The target is a DUF1090 domain-containing protein from Pseudomonadota.

Target sequence: MKLAFKALLLVSLASPLYCAAQSKGCDAKRSSIEQEIAYARAHGNANRVDGLETALARLNANCTDESLKSEAQRKVAAAQKKLDERQHDLQKAKSEGKSAKKIAERQHKVDEAHADLERAQTEANE

Starting nanobody: QVQLVESGGGLAKPGGSLRLSCVATGTLSGLSSMGWYRQAPGKDRELVAEIFDSGVTLYADSVKGRFTISRDDAKNAVYLQMSDLKSEDTAVYYCNIRRVYLDRGRRVVSDYWGQGTRVTVSS

Predicted complex (target, then binder):
């Protein structure tokens, strides 16, 4: 009994390459500020234009894609540290025989810190 | 020392077209925007169009849909394509290059201006 597997030739589906990723690079930040300047100037908001021009100058002087990545990694490290602290508090409460209510409160803080860490990790990989 | 050289002005009939050009000499790092202003006799200088480093544009309401600003950073040039010209477009047109930067933490604005090119729209 022979099962005839016809070799299916590779069907190349051209995936649509529409912009699905949100850019957070320095060029995107620059363009965003420039759009705000154009809007503020069109509406006669001179003081807002001055503040936005200062922000643009600061961005141009200080922003690199590496500096943005470093800040995201620092946020991940801070969130990890907080999770470790909450886990320690939970284990200590268990070992000291605290009430079920106290343990549940500590578990909730662990769950919150874990969600915060996952969010920070997602933003760092974007 | 930045110098701006303007060209393309002249006489046009209503409904006609002109293309203004402005080429900057010198190093222009830190540019925030390039633009065109105009001044008619007896009026204040007004913004016509501005284009930012990212390509963001701003137009005066009176020229929207008729004028197009563009830039060529390789040539340090800014252009104004003027179409459907009207008599109220008669003015001296000035190229502007604007730099905004920090000097010791303080905002500094440097505006560079061309000497102007005259546009006259008449029958």
């Amino acid at each position: 009994m022979k099962l005839a597997f016809k070799a299916l030739l590779l069907v190349s589906l051209a995936s649509p390459l529409y912009c699905a990723a949100q850019s957070k690079g320095c060029d995107a930040k620059r363009s965003s500020i420039e759009q705000e300047i154009a809007y503020a100037r069109a509406h006669g908001n001179a003081n807002r234009v001055d503040g936005l021009e200062t922000a643009l100058a600061r961005l141009n002087a200080n922003c690199t894609d590496e500096s943005l990545k470093s800040e995201a990694q620092r946020k991940v490290a801070a969130a990890q540290k907080k999770l470790d602290e909450r886990q320690h508090d939970l284990q200590k409460a268990k070992s000291e025989g605290k009430s079920a209510k106290k343990i549940a409160e500590r578990q909730h803080k662990v769950d919150e810190a874990h969600a915060d860490l996952e969010r920070a990790q997602t933003e760092a990989n974007e | 020392q930045v110098q701006l050289v303007e060209s393309g002005g002249g006489l046009a009939k209503p409904g006609g077209s002109l293309r203004l050009s402005c080429v900057a000499t010198g190093t222009l790092s830190g540019l925030s925007s390039m633009g065109w202003y105009r001044q008619a006799p007896g009026k204040d200088r007004e913004l016509v169009a501005e284009i930012f480093d990212s390509g963001v544009t701003l137009y005066a309401d009176s020229v929207k849909g008729r004028f197009t600003i563009s830039r060529d950073d390789a040539k340090n040039a800014v252009y104004l394509q003027m179409s459907d010209l009207k008599s109220e477009d008669t003015a001296v047109y000035y190229c502007n290059i604007r730099r905004v930067y920090l000097d010791r933490g303080r905002r500094v604005v440097s505006d560079y201006w061309g000497q102007g090119t005259r546009v006259t729209v008449s029958s």

Every structure and outcome here comes from computation, and none was measured in an experiment.

## Candidate 1: Ser54→Ala

Introduced into the starting nanobody, our first incumbent, Ser54→Ala produced a loss in predicted binding. This CDR2 serine had rested against target Ser31 and hydrogen-bonded to target Glu34 through both backbone and side chain. The mutant could not be placed reliably, but alanine's lack of a hydroxyl offered a likely explanation.

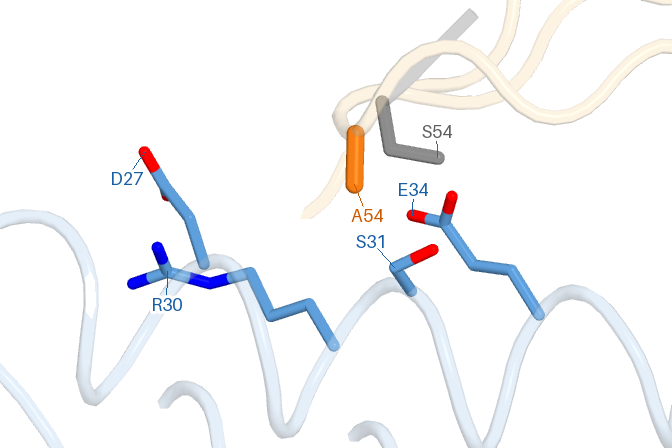
Ser54→Ala, with the old side chain in gray, the new one in orange, and target residues including Ser31 and Glu34 in blue. Here and below, any dashes link polar atoms that lie close in one sampled model; the text counts only contacts that most of the models share.

## Candidate 2: Leu102→Ser

Leu102→Ser, in CDR3, was unfavorable for predicted binding. The leucine had packed against target Ala57 and Arg58, whose methyl group and aliphatic stem suit a greasy neighbor. No dependable pose emerged for the mutant, though a small, polar serine would presumably cover that surface poorly.

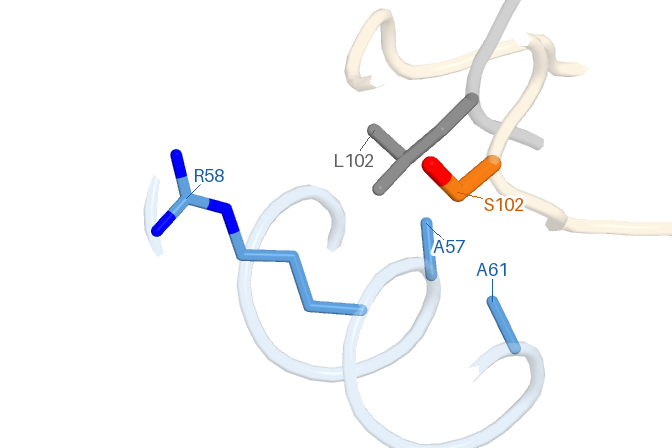
Leu102→Ser beside target Ala57, Arg58 and Ala61.

## Candidate 3: Phe52→Lys and Leu58→Ile

Together, Phe52→Lys and Leu58→Ile made the modelled binder far less sticky. In the incumbent's CDR2, Phe52 lay against target Glu34, Ile37 and Ala38, and Leu58 against target Ala38 and Arg41. Lysine may have put an unwelcome charge near that arginine, but with two mutations and an uncertain pose, neither could take the blame alone.

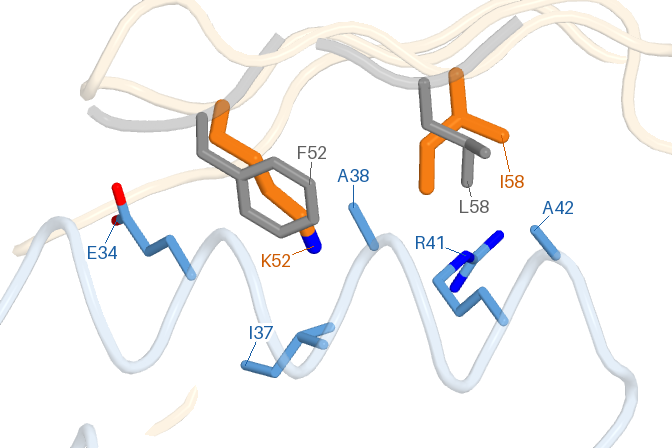
Phe52→Lys and Leu58→Ile with target Glu34, Ile37, Ala38 and Arg41.

## Candidate 4: Arg107→Asn

Given Arg107→Asn, the binder was expected to bind worse. This CDR3 arginine had formed salt bridges with target Asp50 and Glu53 and leaned on target Thr54. The mutant's position was unresolved, but a short, neutral amide cannot form salt bridges, which probably mattered at such an acidic patch.

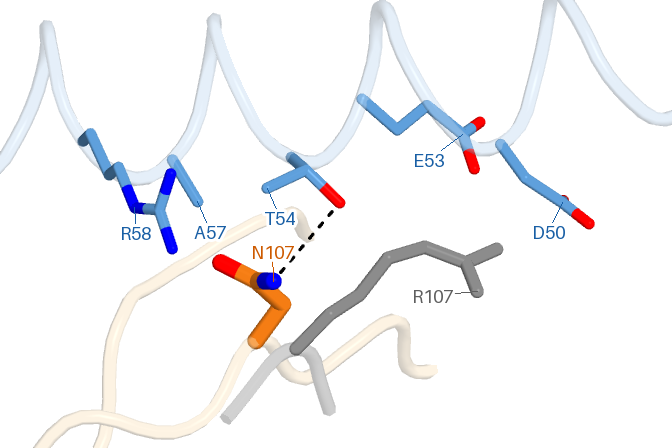
Arg107→Asn facing target Asp50, Glu53 and Thr54.

## Candidate 5: Phe52→Tyr and Ser54→Ala

Pairing Phe52→Tyr with Ser54→Ala reduced predicted affinity, so the starting design remained the incumbent. The pair added a hydroxyl to the ring beside target Ile37 and removed the one bonded to target Glu34. There was no trustworthy pose to inspect, and since Ser54→Ala had already lost alone, the tyrosine's effect stayed unknown.

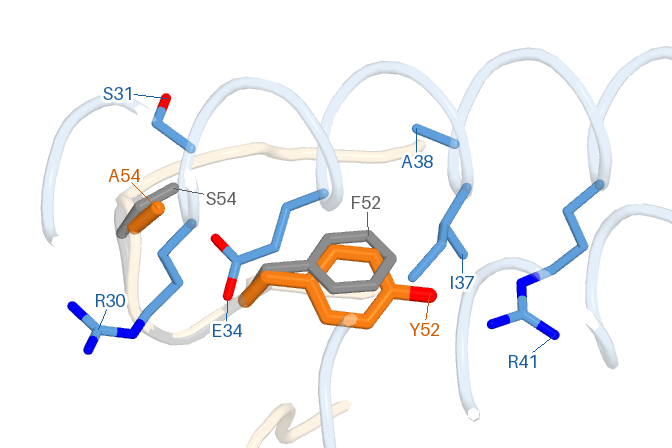
Phe52→Tyr and Ser54→Ala, laid onto the earlier design's pose, near target Ser31, Glu34, Ile37 and Arg41.

## Candidate 6: Asp53→Lys

Introduced into the incumbent, Asp53→Lys produced a gain in predicted binding and was carried forward. The CDR2 aspartate had held its negative charge close to target Glu34, whereas the lysine packed against target Arg30. Relief of that repulsion was the likeliest benefit.

Elsewhere, binder Val100 gained contacts with target Leu56 and Ala57 and a backbone hydrogen bond to target Asn60, while binder Leu58 lost its packing against target Arg41.

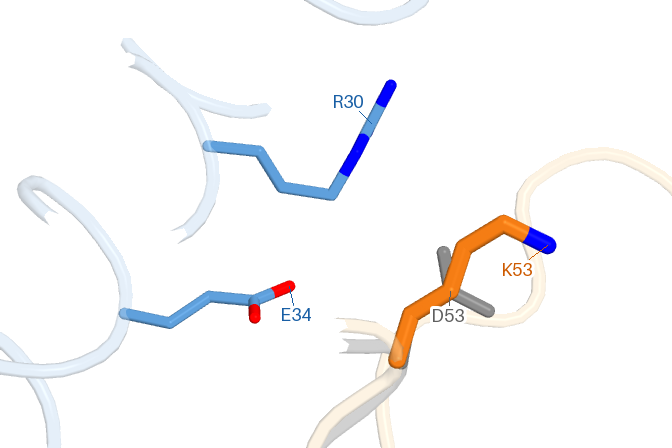
Asp53→Lys beside target Arg30 and Glu34.

## Candidate 7: Arg107→Lys

Arg107→Lys was favorable for computed binding and joined the incumbent. Arginine had bridged to both Asp50 and Glu53 of the target. Lysine kept the Asp50 bridge and still lay along target Glu53, Thr54 and Ala57. Set beside the asparagine result, this suggested that positive charge mattered here, although the contacts did not explain why lysine beat arginine.

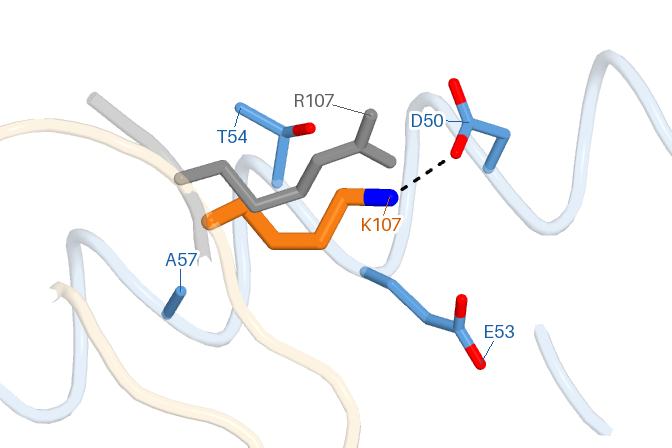
Arg107→Lys among target Asp50, Glu53, Thr54 and Ala57.

## Candidate 8: Phe52→Tyr and Val109→Ala

Phe52→Tyr with Val109→Ala rendered the binder stickier in the prediction, and both were kept. Tyrosine covered target Glu34 and Ile37 as phenylalanine had. In CDR3, the smaller alanine only grazed target Glu53, where valine had packed.

Around them, binder Tyr37, a framework residue, gained a hydrogen bond to target Arg41, and binder Glu50 packed against the same arginine. Binder Arg98 traded its repulsive approach to Arg41 for a salt bridge with target Glu53, while binder Val100 lost its bond to target Asn60. This rearrangement may have supplied the gain, but neither mutation could be credited separately.

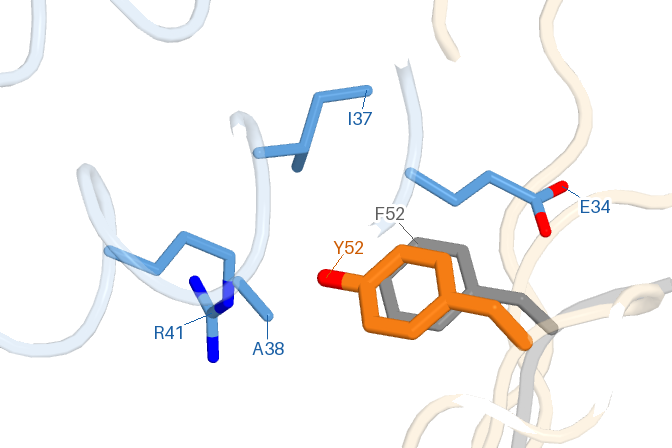
Phe52→Tyr with target Glu34, Ile37, Ala38 and Arg41.

## Candidate 9: Leu102→Phe

With Leu102→Phe, the nanobody was predicted to bind worse. Leucine had reached target Ala57, Arg58 and Ala61, but the ring missed Ala61. Packing also disappeared between binder Val100 and target Ala57, and between binder Lys107 and target Glu53. With serine and phenylalanine both rejected, the site seemed to need the shape of leucine as well as its greasiness.

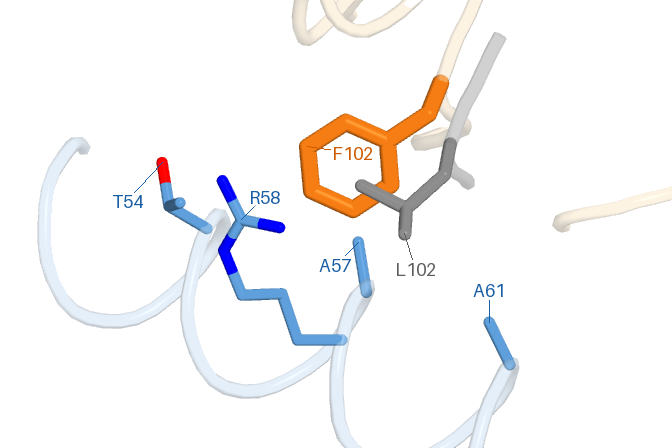
Leu102→Phe near target Ala57, Arg58 and Ala61.

## Candidate 10: Leu58→Phe and Arg98→Phe

The combination of Leu58→Phe and Arg98→Phe sharply reduced computed affinity. Binder Leu58 had only brushed target Ala38, Arg41 and Ala42, while Arg98 in CDR3 had a salt bridge to target Glu53. Losing that charge pair or accommodating bulky rings could have been costly, but no reliable pose was available to check.

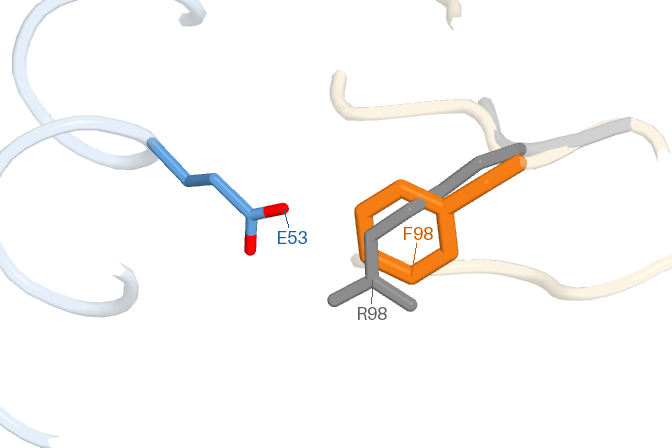
Arg98→Phe, laid onto the earlier design's pose, beside target Glu53.

## Candidate 11: Ser29→Tyr and Glu50→Asp

Added to the incumbent, Ser29→Tyr and Glu50→Asp produced a gain in modelled binding, and both were carried forward. Position 29, in CDR1, had no consistent contact with the target before or after. In CDR2, the shorter aspartate kept the salt bridge to target Arg41 but gave up glutamate's packing against it.

That arginine now also hydrogen-bonded to binder Tyr52 and touched binder Leu58. Shortening the acid may have let it settle among these partners, although a contribution from Tyr29 could not be excluded.

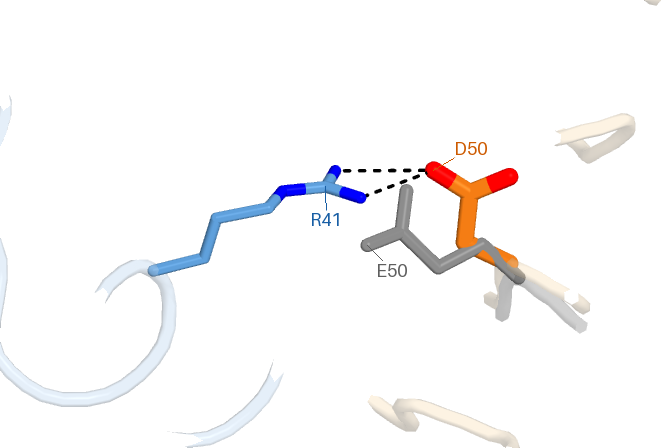
Glu50→Asp beside target Arg41.

## Candidate 12: Ser54→His and Lys107→Asn

Ser54→His plus Lys107→Asn was strongly unfavorable for predicted binding. Histidine preserved serine's contacts with target Ser31 and Glu34, hydrogen bonds included, and also reached target Arg30. Lysine had by now bridged to both target Asp50 and Glu53, but asparagine touched only target Thr54, and the binder shifted. The lost charge was the likelier culprit, given candidate 4, though histidine was never tested alone.

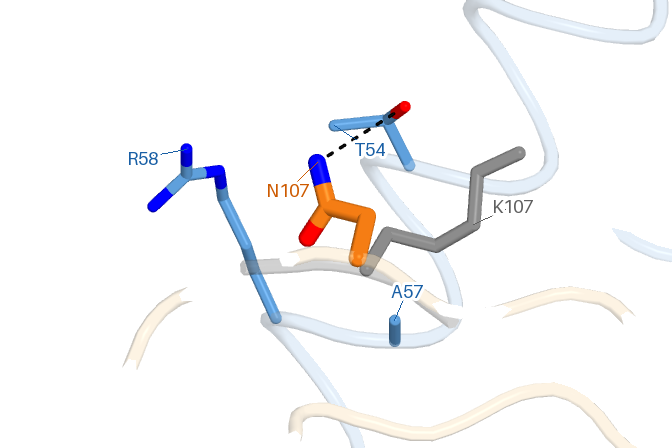
Lys107→Asn, with the old binder laid onto the new pose, near target Thr54, Ala57 and Arg58.

## Candidate 13: Tyr52→Phe and Lys53→Thr

Tyr52→Phe and Lys53→Thr left the modelled binder less sticky. Phenylalanine added packing against target Ala38 and Arg41, and threonine hydrogen-bonded to target Glu34, which lysine had only skimmed. However, target Arg41 lost its hydrogen bonds to binder residues 52 and 37, and the positive charge of binder Arg98 was close to it again. Those polar changes apparently outweighed the new contacts, though the two mutations could not be disentangled.

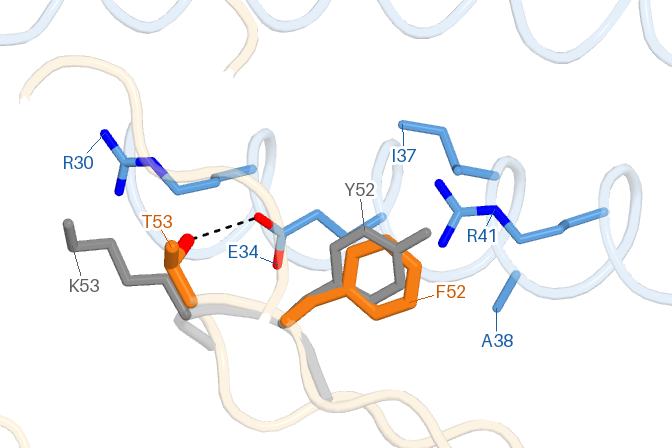
Tyr52→Phe and Lys53→Thr, with the old binder laid onto the new pose, near target Glu34, Ile37, Ala38 and Arg41.

## Candidate 14: Val56→Tyr and Leu102→Ser

Given Val56→Tyr and Leu102→Ser, the binder was expected to bind far worse. In CDR2, valine had covered target Glu34 and Gln35, whereas tyrosine met Gln35 and Ala38. Serine kept leucine's contact with target Ala57 but lost Arg58 and Ala61, and binder Leu58 came away from target Arg41. Leu102→Ser had already hurt alone, so thinner CDR3 packing probably explained part of the drop.

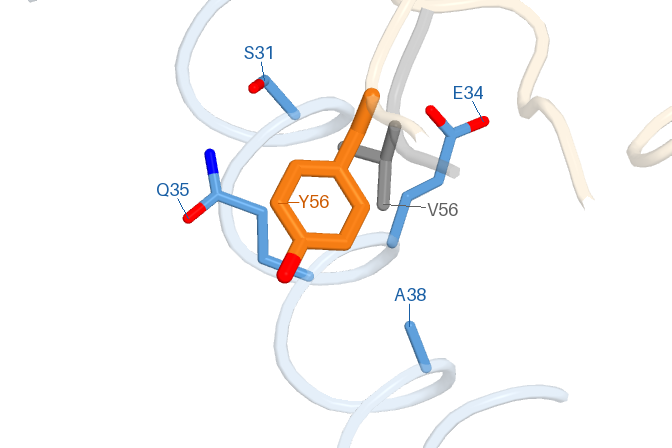
Val56→Tyr with target Ser31, Glu34, Gln35 and Ala38.

## Candidate 15: Ser54→Ala

Introduced into the current incumbent, Ser54→Ala again produced a loss in predicted binding. This time the pose was readable. Alanine kept the packing against target Ser31 and the backbone hydrogen bond to target Glu34, and only the side-chain bond to Glu34 vanished. That pointed fairly cleanly to the value of serine's hydroxyl.

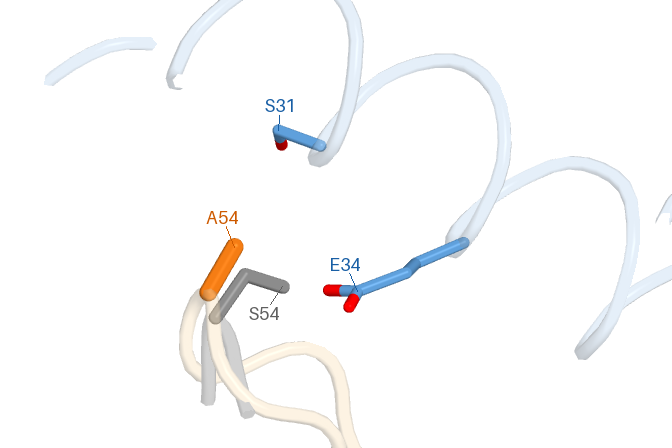
Ser54→Ala beside target Ser31 and Glu34.

## Candidate 16: Tyr52→Glu and Leu58→Met

Tyr52→Glu with Leu58→Met was highly unfavorable for computed binding. Glutamate made a salt bridge to target Arg41, but abandoned target Ile37 and brought a negative charge near target Glu34. Methionine touched target Ala38 and Ala42 in place of Arg41.

That arginine also lost its bond to binder Tyr37 and sat near binder Arg98, while binder Val56 slipped off target Glu34. The new salt bridge seemed poor compensation for so much disruption.

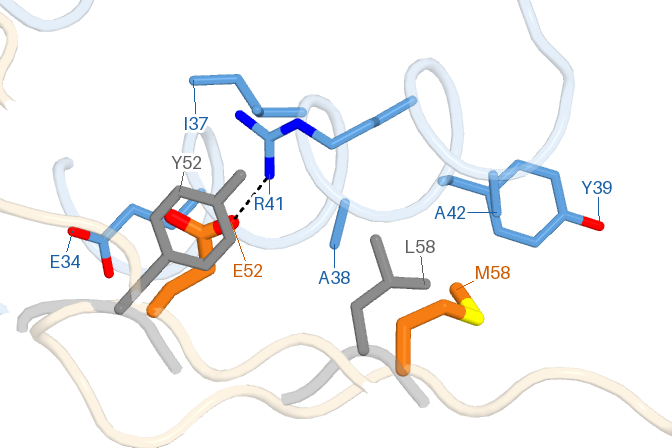
Tyr52→Glu and Leu58→Met among target Glu34, Ile37, Ala38, Arg41 and Ala42.

## Candidate 17: Asp50→Asn and Ala109→Tyr

Combining Asp50→Asn and Ala109→Tyr in the binder reduced predicted affinity. Asparagine turned the salt bridge with target Arg41 into a hydrogen bond. Tyrosine found no lasting contact, where alanine had lightly touched target Glu53. The pose moved, and binder Leu58 picked up target Ala38. Neutralizing the acid was a plausible cause, though the added bulk at 109 may also have mattered.

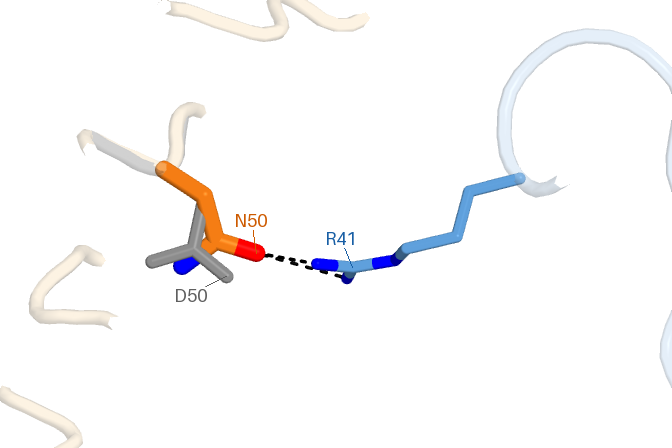
Binder Asp50→Asn, with the old binder laid onto the new pose, beside target Arg41.

## Candidate 18: Tyr52→Gln

Tyr52→Gln made the binder far less sticky in the prediction. Glutamine still touched target Glu34 and hydrogen-bonded to its backbone, but lost tyrosine's packing against target Ile37 and its bond to target Arg41. As a lone mutation, it showed the importance of this position, probably because tyrosine offers a broad hydrophobic face and a polar tip at once.

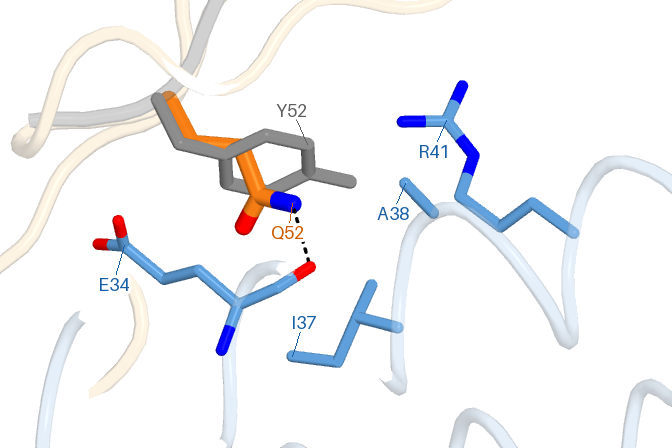
Tyr52→Gln with target Glu34, Ile37, Ala38 and Arg41.

## What the target wants

The best design was candidate 11, carrying Ser29→Tyr, Glu50→Asp, Phe52→Tyr, Asp53→Lys, Arg107→Lys and Val109→Ala. Its predicted binding was far better than the starting nanobody's, with moderate confidence in the modelled interface.

Final nanobody: QVQLVESGGGLAKPGGSLRLSCVATGTLYGLSSMGWYRQAPGKDRELVADIYKSGVTLYADSVKGRFTISRDDAKNAVYLQMSDLKSEDTAVYYCNIRRVYLDRGRKVASDYWGQGTRVTVSS

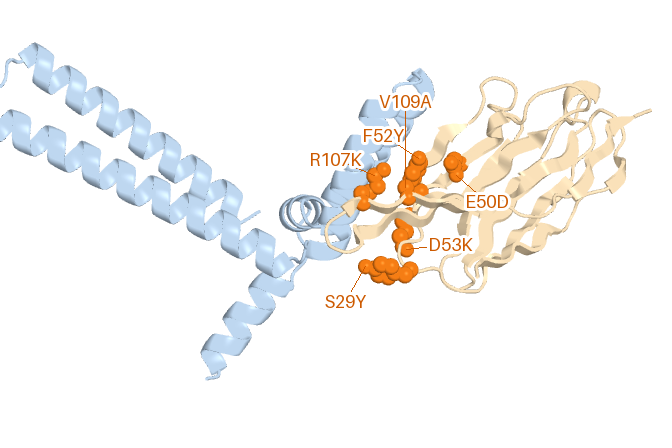
The final complex, with the target in pale blue, the binder in pale orange and side chains that differ from the start as orange spheres.

The predictions favored a binder that surrounds target Arg41, with an aspartate at 50, hydrogen-bonding tyrosines at 37 and 52, and a leucine at 58. Tyr52 also covered target Ile37. Around target Glu34, they favored a hydrogen-bond donor such as serine at binder position 54, valine packing at 56, and lysine over an acid at 53.

In CDR3, the preferred design answered the target's acidic Asp50 and Glu53 with positive charge from Lys107 and Arg98. Binder Val100 and Leu102 supplied aliphatic packing around target Ala57, with the leucine reaching target Arg58 and Ala61.

The clearest things to avoid, by these predictions, were removing the binder's ring at 52, its hydrogen-bonding side chain at 54 or its charge at 107, and replacing Leu102 with a small polar residue or a bulky ring. Removing the charges at binder positions 50 and 98 also looked costly, though that evidence came only from paired mutations.